# Shaping an antibody interface against a Capnocytophaga oxidoreductase domain protein

The starting design is an antibody Fv whose VH and VL loops sit across helices and strands of its target, an NADP-dependent oxidoreductase domain-containing protein from Capnocytophaga. The target sequence may represent just one domain.

Target: MKTEKTKIPQHVAMSWCWENGITIYPIPLVPNGGSMKICVNNNGEETIGKDIYYNKTHKIYDKIKELYVTIYNKNNKL

Starting design: VH: QITLKESGPTLVKPTQTLTLTCTFSGFSSKKGGVHVSWIRQPPGKALEWLALILSRRSIYNNPSLKSRLTVTKDTSKNQVVLTMTNMDPVDTATYYCARVNPFFFLDYWGQGTLVTVSS VL: DIQMTQSPSSLSTSVGDRVTITCRASQGINDELAWYQQKPGKAPKLLINEASFLQSGVASRFSGSGSGTDFTFTISSLQPEDVATYFCQQVSDYEWTFGQGTKLEIK

Computed backbone of the complex, before any changes:
Amino acid sequence: MKTEKTKIPQHVAMSWCWENGITIYPIPLVPNGGSMKICVNNNGEETIGKDIYYNKTHKIYDKIKELYVTIYNKNNKL
Amino acid sequence: QITLKESGPTLVKPTQTLTLTCTFSGFSSKKGGVHVSWIRQPPGKALEWLALILSRRSIYNNPSLKSRLTVTKDTSKNQVVLTMTNMDPVDTATYYCARVNPFFFLDYWGQGTLVTVSS
Amino acid sequence: DIQMTQSPSSLSTSVGDRVTITCRASQGINDELAWYQQKPGKAPKLLINEASFLQSGVASRFSGSGSGTDFTFTISSLQPEDVATYFCQQVSDYEWTFGQGTKLEIK
């Protein structure tokens, strides 16, 4: 996610998404399990990604933050 | 205007099951979900995270408490319920519920409820 | 789990002084750390998100820095209302943990 300008701060993108009813969070494959998929919730509608993330090896939170920025940029023409 | 409030018994006997309800307002359970965490603090001690509920399908319990914890969510009532089995005097603490923000930090907390576990 | 160690455990200083509190994670947590303030008998209050992002409505004298394992919380000029216990929290994995706290007092 690169532009000709300085990247949008993650906290701006995440806050915008929250204010617009968009949240992104992990869903474990089994209760308390370490294997997870990422869910995007848009105003109550959940979309679950196909990729599997392992809690300590895939930095799932970094991917979630990246997704917030991606969604923000698409909705704000960046 | 975002508020959370814990309710339930303040005294339980050892081996009993504790049920606490978190009632919240000022943030929509209909948009993007409601993310709530339970935390406790024994008197004079550090905070201990208990559980996180992001959705009906995304629930995380502190593994040190094993299967003693159950968390459920009732979006129609703006409530999250914590159940903790087999209470012991070491579980005496103030119990908080808190909202989880998009960064997974706890941006609004209830006032807390002290639960004493004693014979 | 990831252990969070705060230093110092208590601190007594004067109004107007610069206060520095540190938090060390037992393994790398990137910037996935928050700072909270807790006054006696009250619930904690979030001050700092993501190591350095000031929560809305929090005074600008509060700041945070760091990444990886070493994090610093600073009050640039201590005010009387800042008497509280301060602690960090990591959210790098699903086993969230808190530091044991730093009790701040005024001389």

Numbering runs sequentially along each chain. Antibody residues are marked VH or VL, and all others belong to the target.

CDR-H2 lies along the target strand containing Tyr25, Pro26 and Ile27, with VH Arg57 forming a salt bridge to target Glu46. CDR-H3 meets the helical residues His11, Met14, Trp18 and Tyr61, while VL Glu32 and VL Glu50 pair with target Lys65.

All structures and effects on binding are computed, and none has been tested experimentally. Each trial modifies the parent, the best design so far, and is compared with it.

## Trial 1

What follows from VH Gly33→Pro, Ser58→Asn, Pro102→Ala and Phe103→His?

Prediction: The variant ranks far lower, and the parent stays. In the parent, VH Pro102 and VH Phe103 together cover target His11, Met14 and Trp18, and VH Ser58 hydrogen-bonds to the Pro26 backbone. Smaller or more polar CDR-H3 side chains may cover that helix poorly, but the variant cannot be placed reliably, so its contacts are unknown.

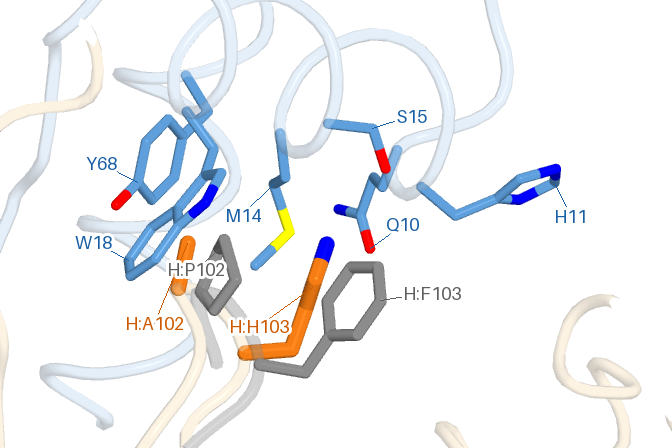
VH Phe103→His and Pro102→Ala are overlaid on the parent's pose, with old side chains gray, new ones orange, and target residues including His11, Met14 and Trp18 blue. The close-ups each come from a single predicted structure, whose polar contacts are dashed; the text goes by what most predictions agree on, which may be fewer bonds.

## Trial 2

How does the design fare with VH Arg57→Gln, Ser58→Met, Arg99→Tyr and Val100→Ile?

Prediction: It is predicted to bind worse, and the substitutions are dropped. Glutamine lacks the charge for a salt bridge with target Glu46, and methionine replaces the small polar residue bonded to the Pro26 backbone. The other two positions had little or no target contact. With no dependable model of this complex, blaming CDR-H2 remains an inference.

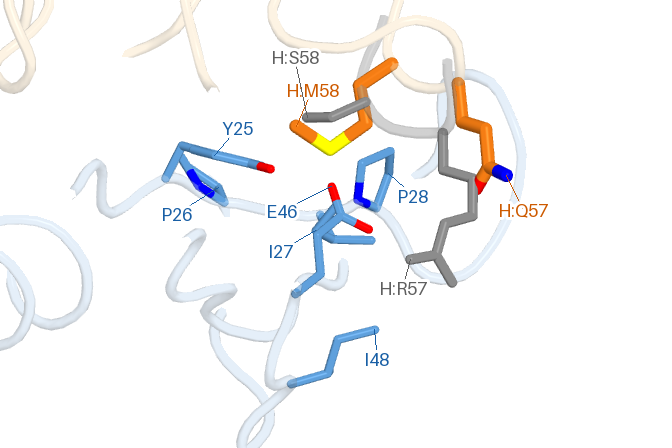
VH Ser58→Met and Arg57→Gln are shown with target Pro26, Ile27 and Glu46.

## Trial 3

What is the effect of VH Lys31→His, Gly32→Leu and Ile59→Glu with VL Asn30→Gln?

Prediction: Predicted affinity decreases sharply, so the parent stands. The original VH residues only graze the target, around Thr23, Asn32, Asn41 and Asn43, and VL Asn30 has no consistent partner. Leucine might crowd a loop that needs glycine's flexibility, but the variant's placement is uncertain and the contacts do not explain the drop.

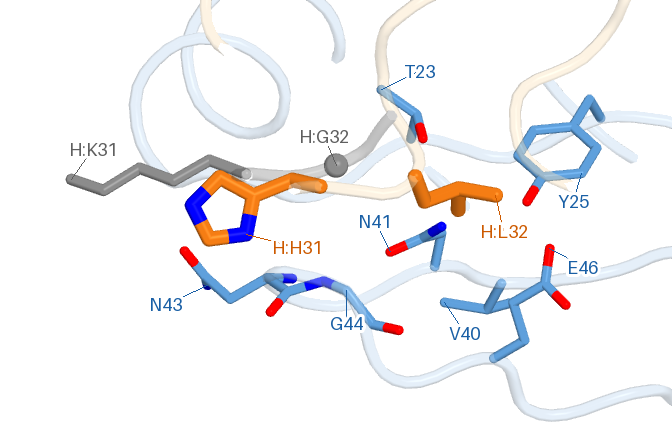
VH Gly32→Leu and Lys31→His are overlaid on the parent's pose near target Thr23, Asn41 and Asn43.

## Trial 4

What happens with VL Phe53→Tyr and Tyr94→Phe?

Prediction: The variant is predicted to bind far more tightly and becomes the parent. Either ring at VL 53 rests against target His11. VL Tyr94 lay against Asn55, whereas phenylalanine settles among target Pro26, Met36 and Tyr61 and bonds to Asn55 through its own backbone. Shedding the hydroxyl probably suits this hydrophobic patch, although neither substitution is tested alone.

Elsewhere, CDR-H3 gains contact with target Lys65 and Tyr68, while VL Glu32 loses its salt bridge and VH Tyr60 leaves Met36.

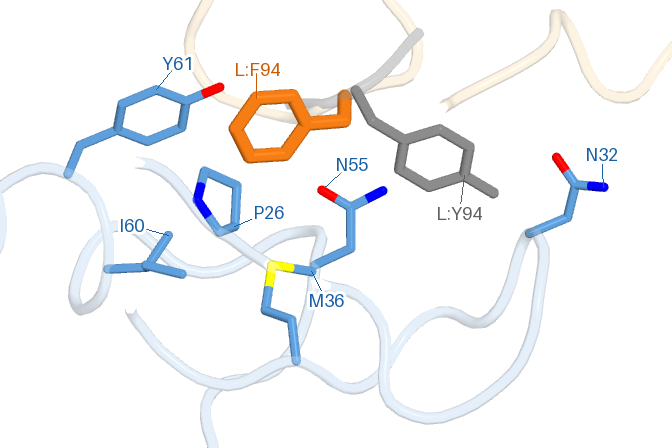
VL Tyr94→Phe is shown with target Pro26, Met36, Asn55 and Tyr61.

## Trial 5

How does VH Ser55→Asn combine with VL Asn30→Thr, Glu32→Trp and Phe94→Gln?

Prediction: Predicted binding is reduced, and the parent is kept. New hydrogen bonds do form: VH Asn55 to target Tyr25 and Glu46, VL Trp32 to Asp62, and VL Gln94 to Tyr61. However, VL 94 no longer reaches Pro26, VL 30 and VL 32 give up His58, and VH Pro102 leaves Met14 and Tyr68. The added polar contacts apparently fail to offset these losses.

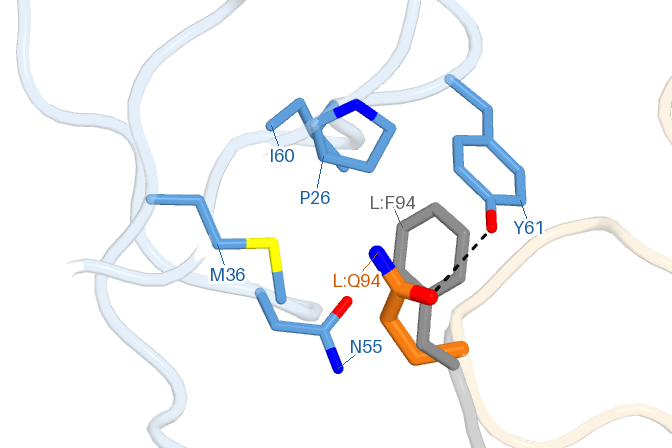
VL Phe94→Gln appears beside target Pro26, Met36, Asn55 and Tyr61.

## Trial 6

What do VL Asn49→Tyr and Ser92→Ile do?

Prediction: The pair ranks far lower and is set aside. The framework residue VL Asn49 hydrogen-bonded to target His11, which tyrosine only brushes. VL Ser92 hydrogen-bonded to target His58, which isoleucine simply leans against. VL Gly28 and VL Glu32 also lose their bonds to His58, although the latter regains its salt bridge to Lys65. These histidines seem to favor small polar partners at the substituted positions.

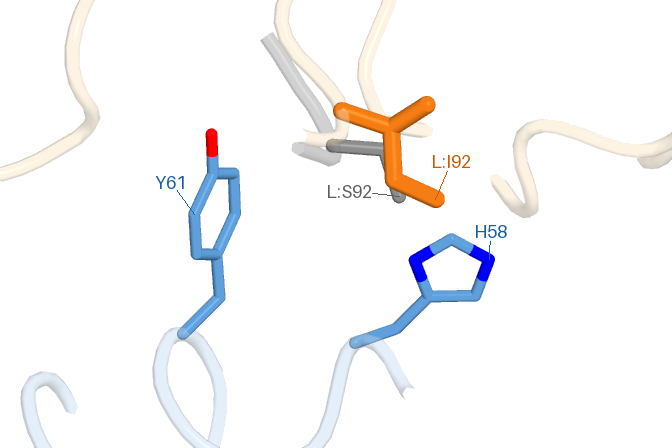
VL Ser92→Ile is shown with target His58 and Tyr61.

## Trial 7

What results from VH Tyr60→Trp, Val100→Ile and Phe103→Tyr with VL Glu32→Arg?

Prediction: Predicted affinity increases, and all four substitutions carry forward. The larger ring of VH Trp60 keeps target Pro26 and Pro28, extends to Asn32 and Met36, and hydrogen-bonds to the Gly33 backbone. VH Tyr103 gives up Gln10 and Tyr68 but bonds to the His11 backbone. Aromatics that also engage the target backbone plausibly help, though credit cannot be divided.

VH Ile100 only skims Trp18. VL Arg32 stays against Tyr61, loses the bond to His58, and trades one like-charged neighbor, Asp62, for another, Lys65.

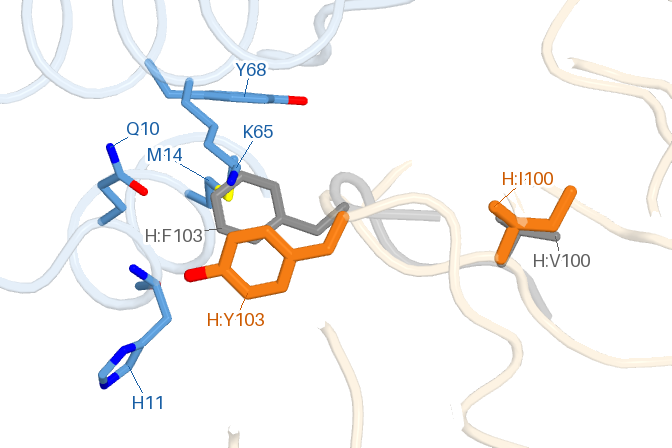
VH Phe103→Tyr and Val100→Ile are shown with target His11, Met14, Lys65 and Tyr68.

## Trial 8

How do VH Ile59→Leu and Phe104→Met compare with the parent?

Prediction: The variant is predicted to bind more weakly and is not kept. VH Phe104 spans target Pro26, Tyr61 and Ile64, whereas methionine retains only Pro26. A flexible chain may bridge strand and helix less well than a broad ring. VH 59 loses only a glancing contact with Asn32, while the bond from VH Tyr103 to His11 also disappears.

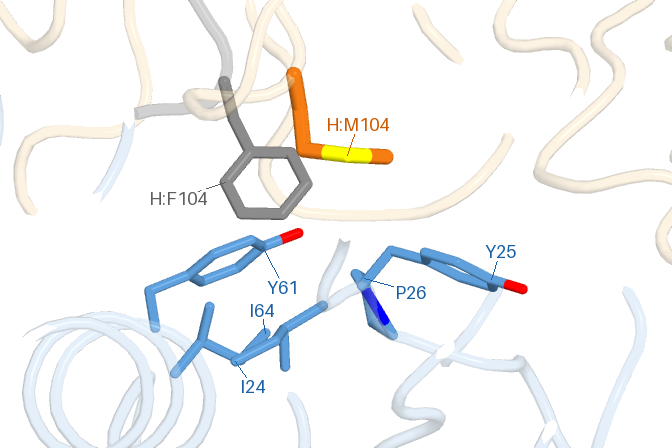
VH Phe104→Met appears with target Pro26, Tyr61 and Ile64.

## Trial 9

What about VH Trp60→Phe together with VH Phe104→Gly?

Prediction: This pair ranks lower, leaving the parent in place. VH Phe60 keeps target Pro28 and Met36 but loses Pro26 and Asn32, and it has no ring NH to donate to Gly33. Glycine at VH 104 gives up Pro26, Tyr61 and Ile64 altogether. Either loss of aromatic surface could account for the result.

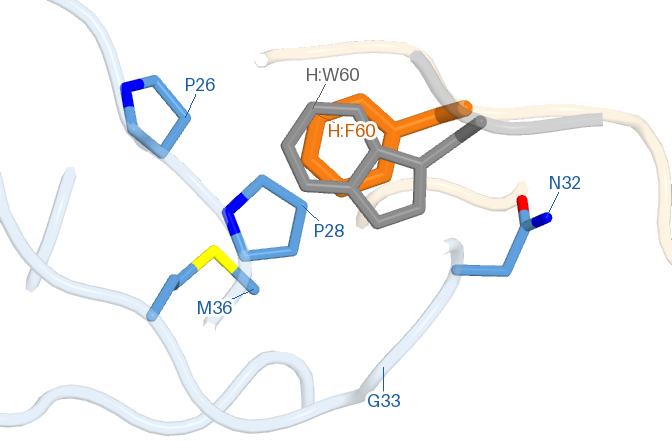
VH Trp60→Phe is shown with target Pro26, Pro28, Asn32, Gly33 and Met36.

## Trial 10

What follows from VH Gly33→Val and VL Glu95→His?

Prediction: Predicted binding is improved, making this the new parent. Valine rests on target Trp18 and Thr23, which glycine scarcely reached. VL His95 hydrogen-bonds to the backbone of target Asn32, whereas the glutamate had no lasting contact. Both put an underused position to work, and either or both may contribute.

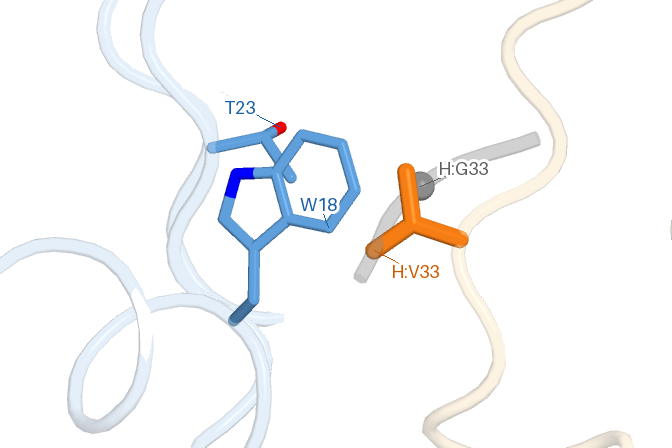
VH Gly33→Val appears beside target Trp18 and Thr23.

## Trial 11

How does the design respond to VH Leu54→Val, Arg57→His and Asn101→Ile with VL Arg32→Met?

Prediction: It is predicted to bind much worse, and the parent remains. The shorter VH Val54 keeps target Tyr25 but loses Pro26. VH His57, shorter than arginine and mostly neutral, forfeits the Glu46 salt bridge and most contact with Ile27. A looser hold on the strands is a likely cause, though VH Tyr103 also parts from His11. VH 101 loses a faint contact with Trp18, and VL Met32 adds His58 while keeping Tyr61.

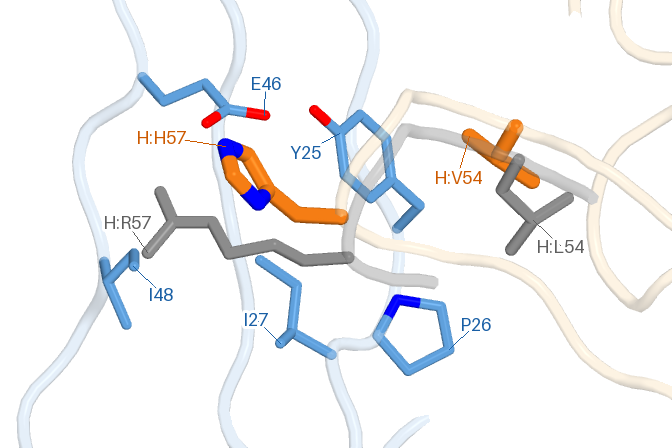
VH Arg57→His and Leu54→Val are shown with target Tyr25, Pro26, Ile27 and Glu46.

## Trial 12

What is the effect of VH Pro102→Val and VL Asp93→Thr?

Prediction: Predicted affinity decreases steeply, and neither is kept. Valine retains proline's contacts with target Met14 and Trp18 and even adds Tyr68, while VL 93 is marginal before and after. The losses fall on their neighbors: VH Tyr103 loses its bond to His11, and VL Ser92 and VL Phe94 disengage from Tyr61. The original residues may therefore help hold their loops in shape.

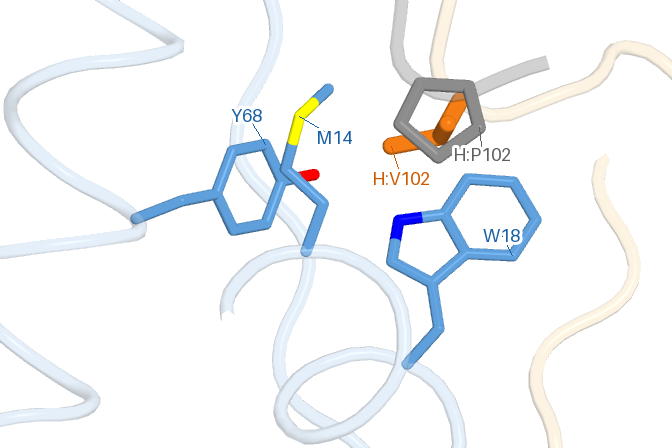
VH Pro102→Val appears with target Met14, Trp18 and Tyr68.

## Trial 13

What happens when VH Trp60→Phe joins VL Arg32→Lys, Val91→Thr and His95→Gln?

Prediction: Predicted binding is greatly reduced, so the parent stays. VH Phe60 loses contact with target Asn32 and the bond to Gly33, and VL Gln95 does not keep the bond to Asn32. Releasing this target loop is a plausible cause. VL Lys32 and VL Thr91 preserve their predecessors' contacts with Tyr61, though VL Ser92 loses its bond to His58.

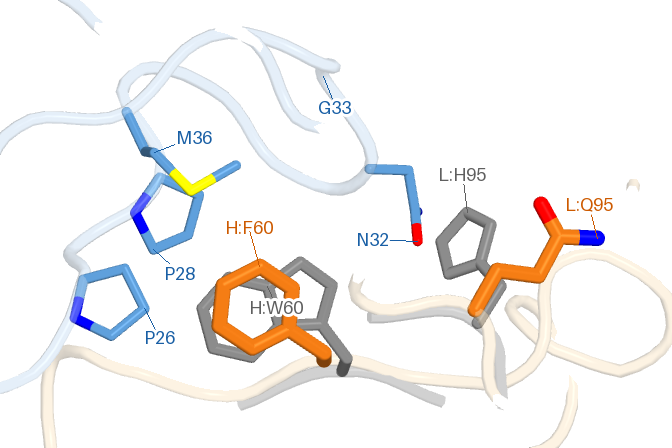
VH Trp60→Phe and VL His95→Gln are shown with target Pro28, Asn32, Gly33 and Met36.

## Trial 14

Where do VH Arg99→Thr and VL Arg32→Lys leave the design?

Prediction: It ranks lower and is not carried forward. VH 99 loses only a light touch on target Trp18, and VL Lys32, like arginine, lies against Tyr61 near Lys65. These direct contacts explain little. The cost may be indirect, since CDR-L3 loses hydrogen bonds to target Asn32, His58 and Tyr61.

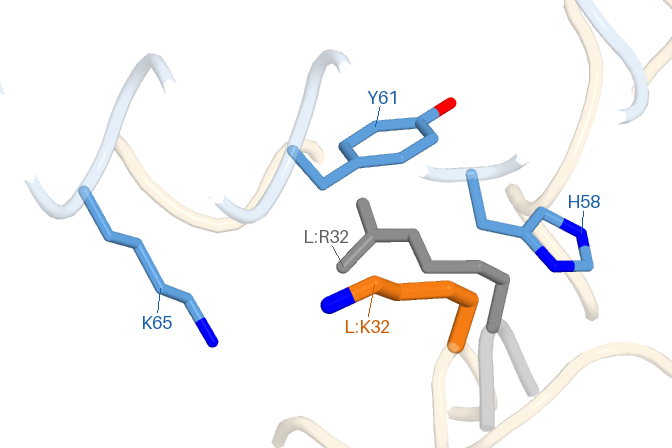
VL Arg32→Lys appears beside target His58, Tyr61 and Lys65.

## Trial 15

What do VH Ser58→Ala and Ile100→Val do?

Prediction: The variant is predicted to bind more weakly, and the parent is retained. Alanine meets target Tyr25 but lacks serine's hydroxyl and loses the bond to the Pro26 backbone. VH Trp60 and VL His95 also lose their bonds to Gly33 and Asn32. Either residue at VH 100 only grazes Trp18, so serine's removal seems the likelier cause, though it is not isolated.

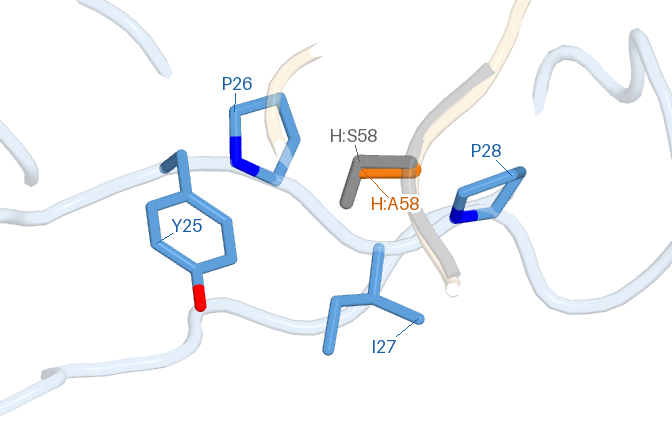
VH Ser58→Ala is shown with target Tyr25, Pro26, Ile27 and Pro28.

## What this target asks of a binder

The best design is that of trial 10, which combines the substitutions of trials 4, 7 and 10. It ranks far higher than the start, and its interface is modeled with confidence.

Final design: VH: QITLKESGPTLVKPTQTLTLTCTFSGFSSKKGVVHVSWIRQPPGKALEWLALILSRRSIWNNPSLKSRLTVTKDTSKNQVVLTMTNMDPVDTATYYCARINPYFFLDYWGQGTLVTVSS VL: DIQMTQSPSSLSTSVGDRVTITCRASQGINDRLAWYQQKPGKAPKLLINEASYLQSGVASRFSGSGSGTDFTFTISSLQPEDVATYFCQQVSDFHWTFGQGTKLEIK

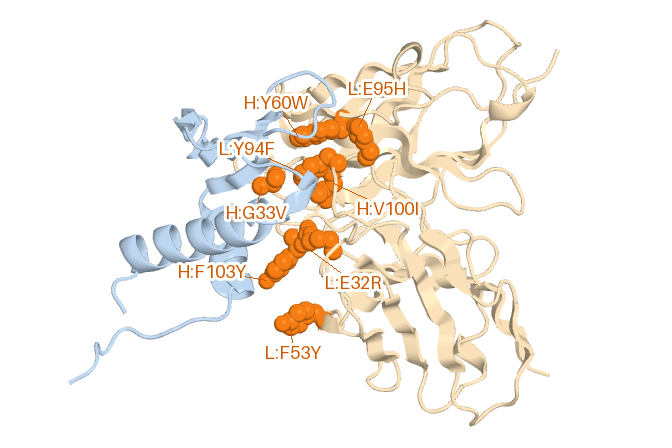
The final complex shows the target in pale blue and the binder in pale orange, with side chains that differ from the start as orange spheres.

Because substitutions come in groups, preferences at single positions are inferred. The predictions favor phenylalanine at VL 94 and VH 104, bridging target Pro26 and Tyr61. They favor aromatics that can hydrogen-bond to the target backbone at VH 60 (tryptophan, to Gly33), VH 103 (tyrosine, to His11) and VL 95 (histidine, to Asn32).

Along the strands, the favored set is hydrophobic VH Leu54 on Tyr25 and Pro26, positive VH Arg57 opposite Glu46, and small, polar VH Ser58 at the Pro26 backbone. Compact, nonpolar VH Val33 and VH Pro102 suit the surface around Trp18, and VL Ser92 offers His58 a polar partner.

The predictions disfavor shrinking the aromatics at VH 60 and VH 104, putting a polar group at VL 94, removing the charge at VH 57, replacing VH Pro102, or exchanging the hydrogen-bonding serines for nonpolar residues.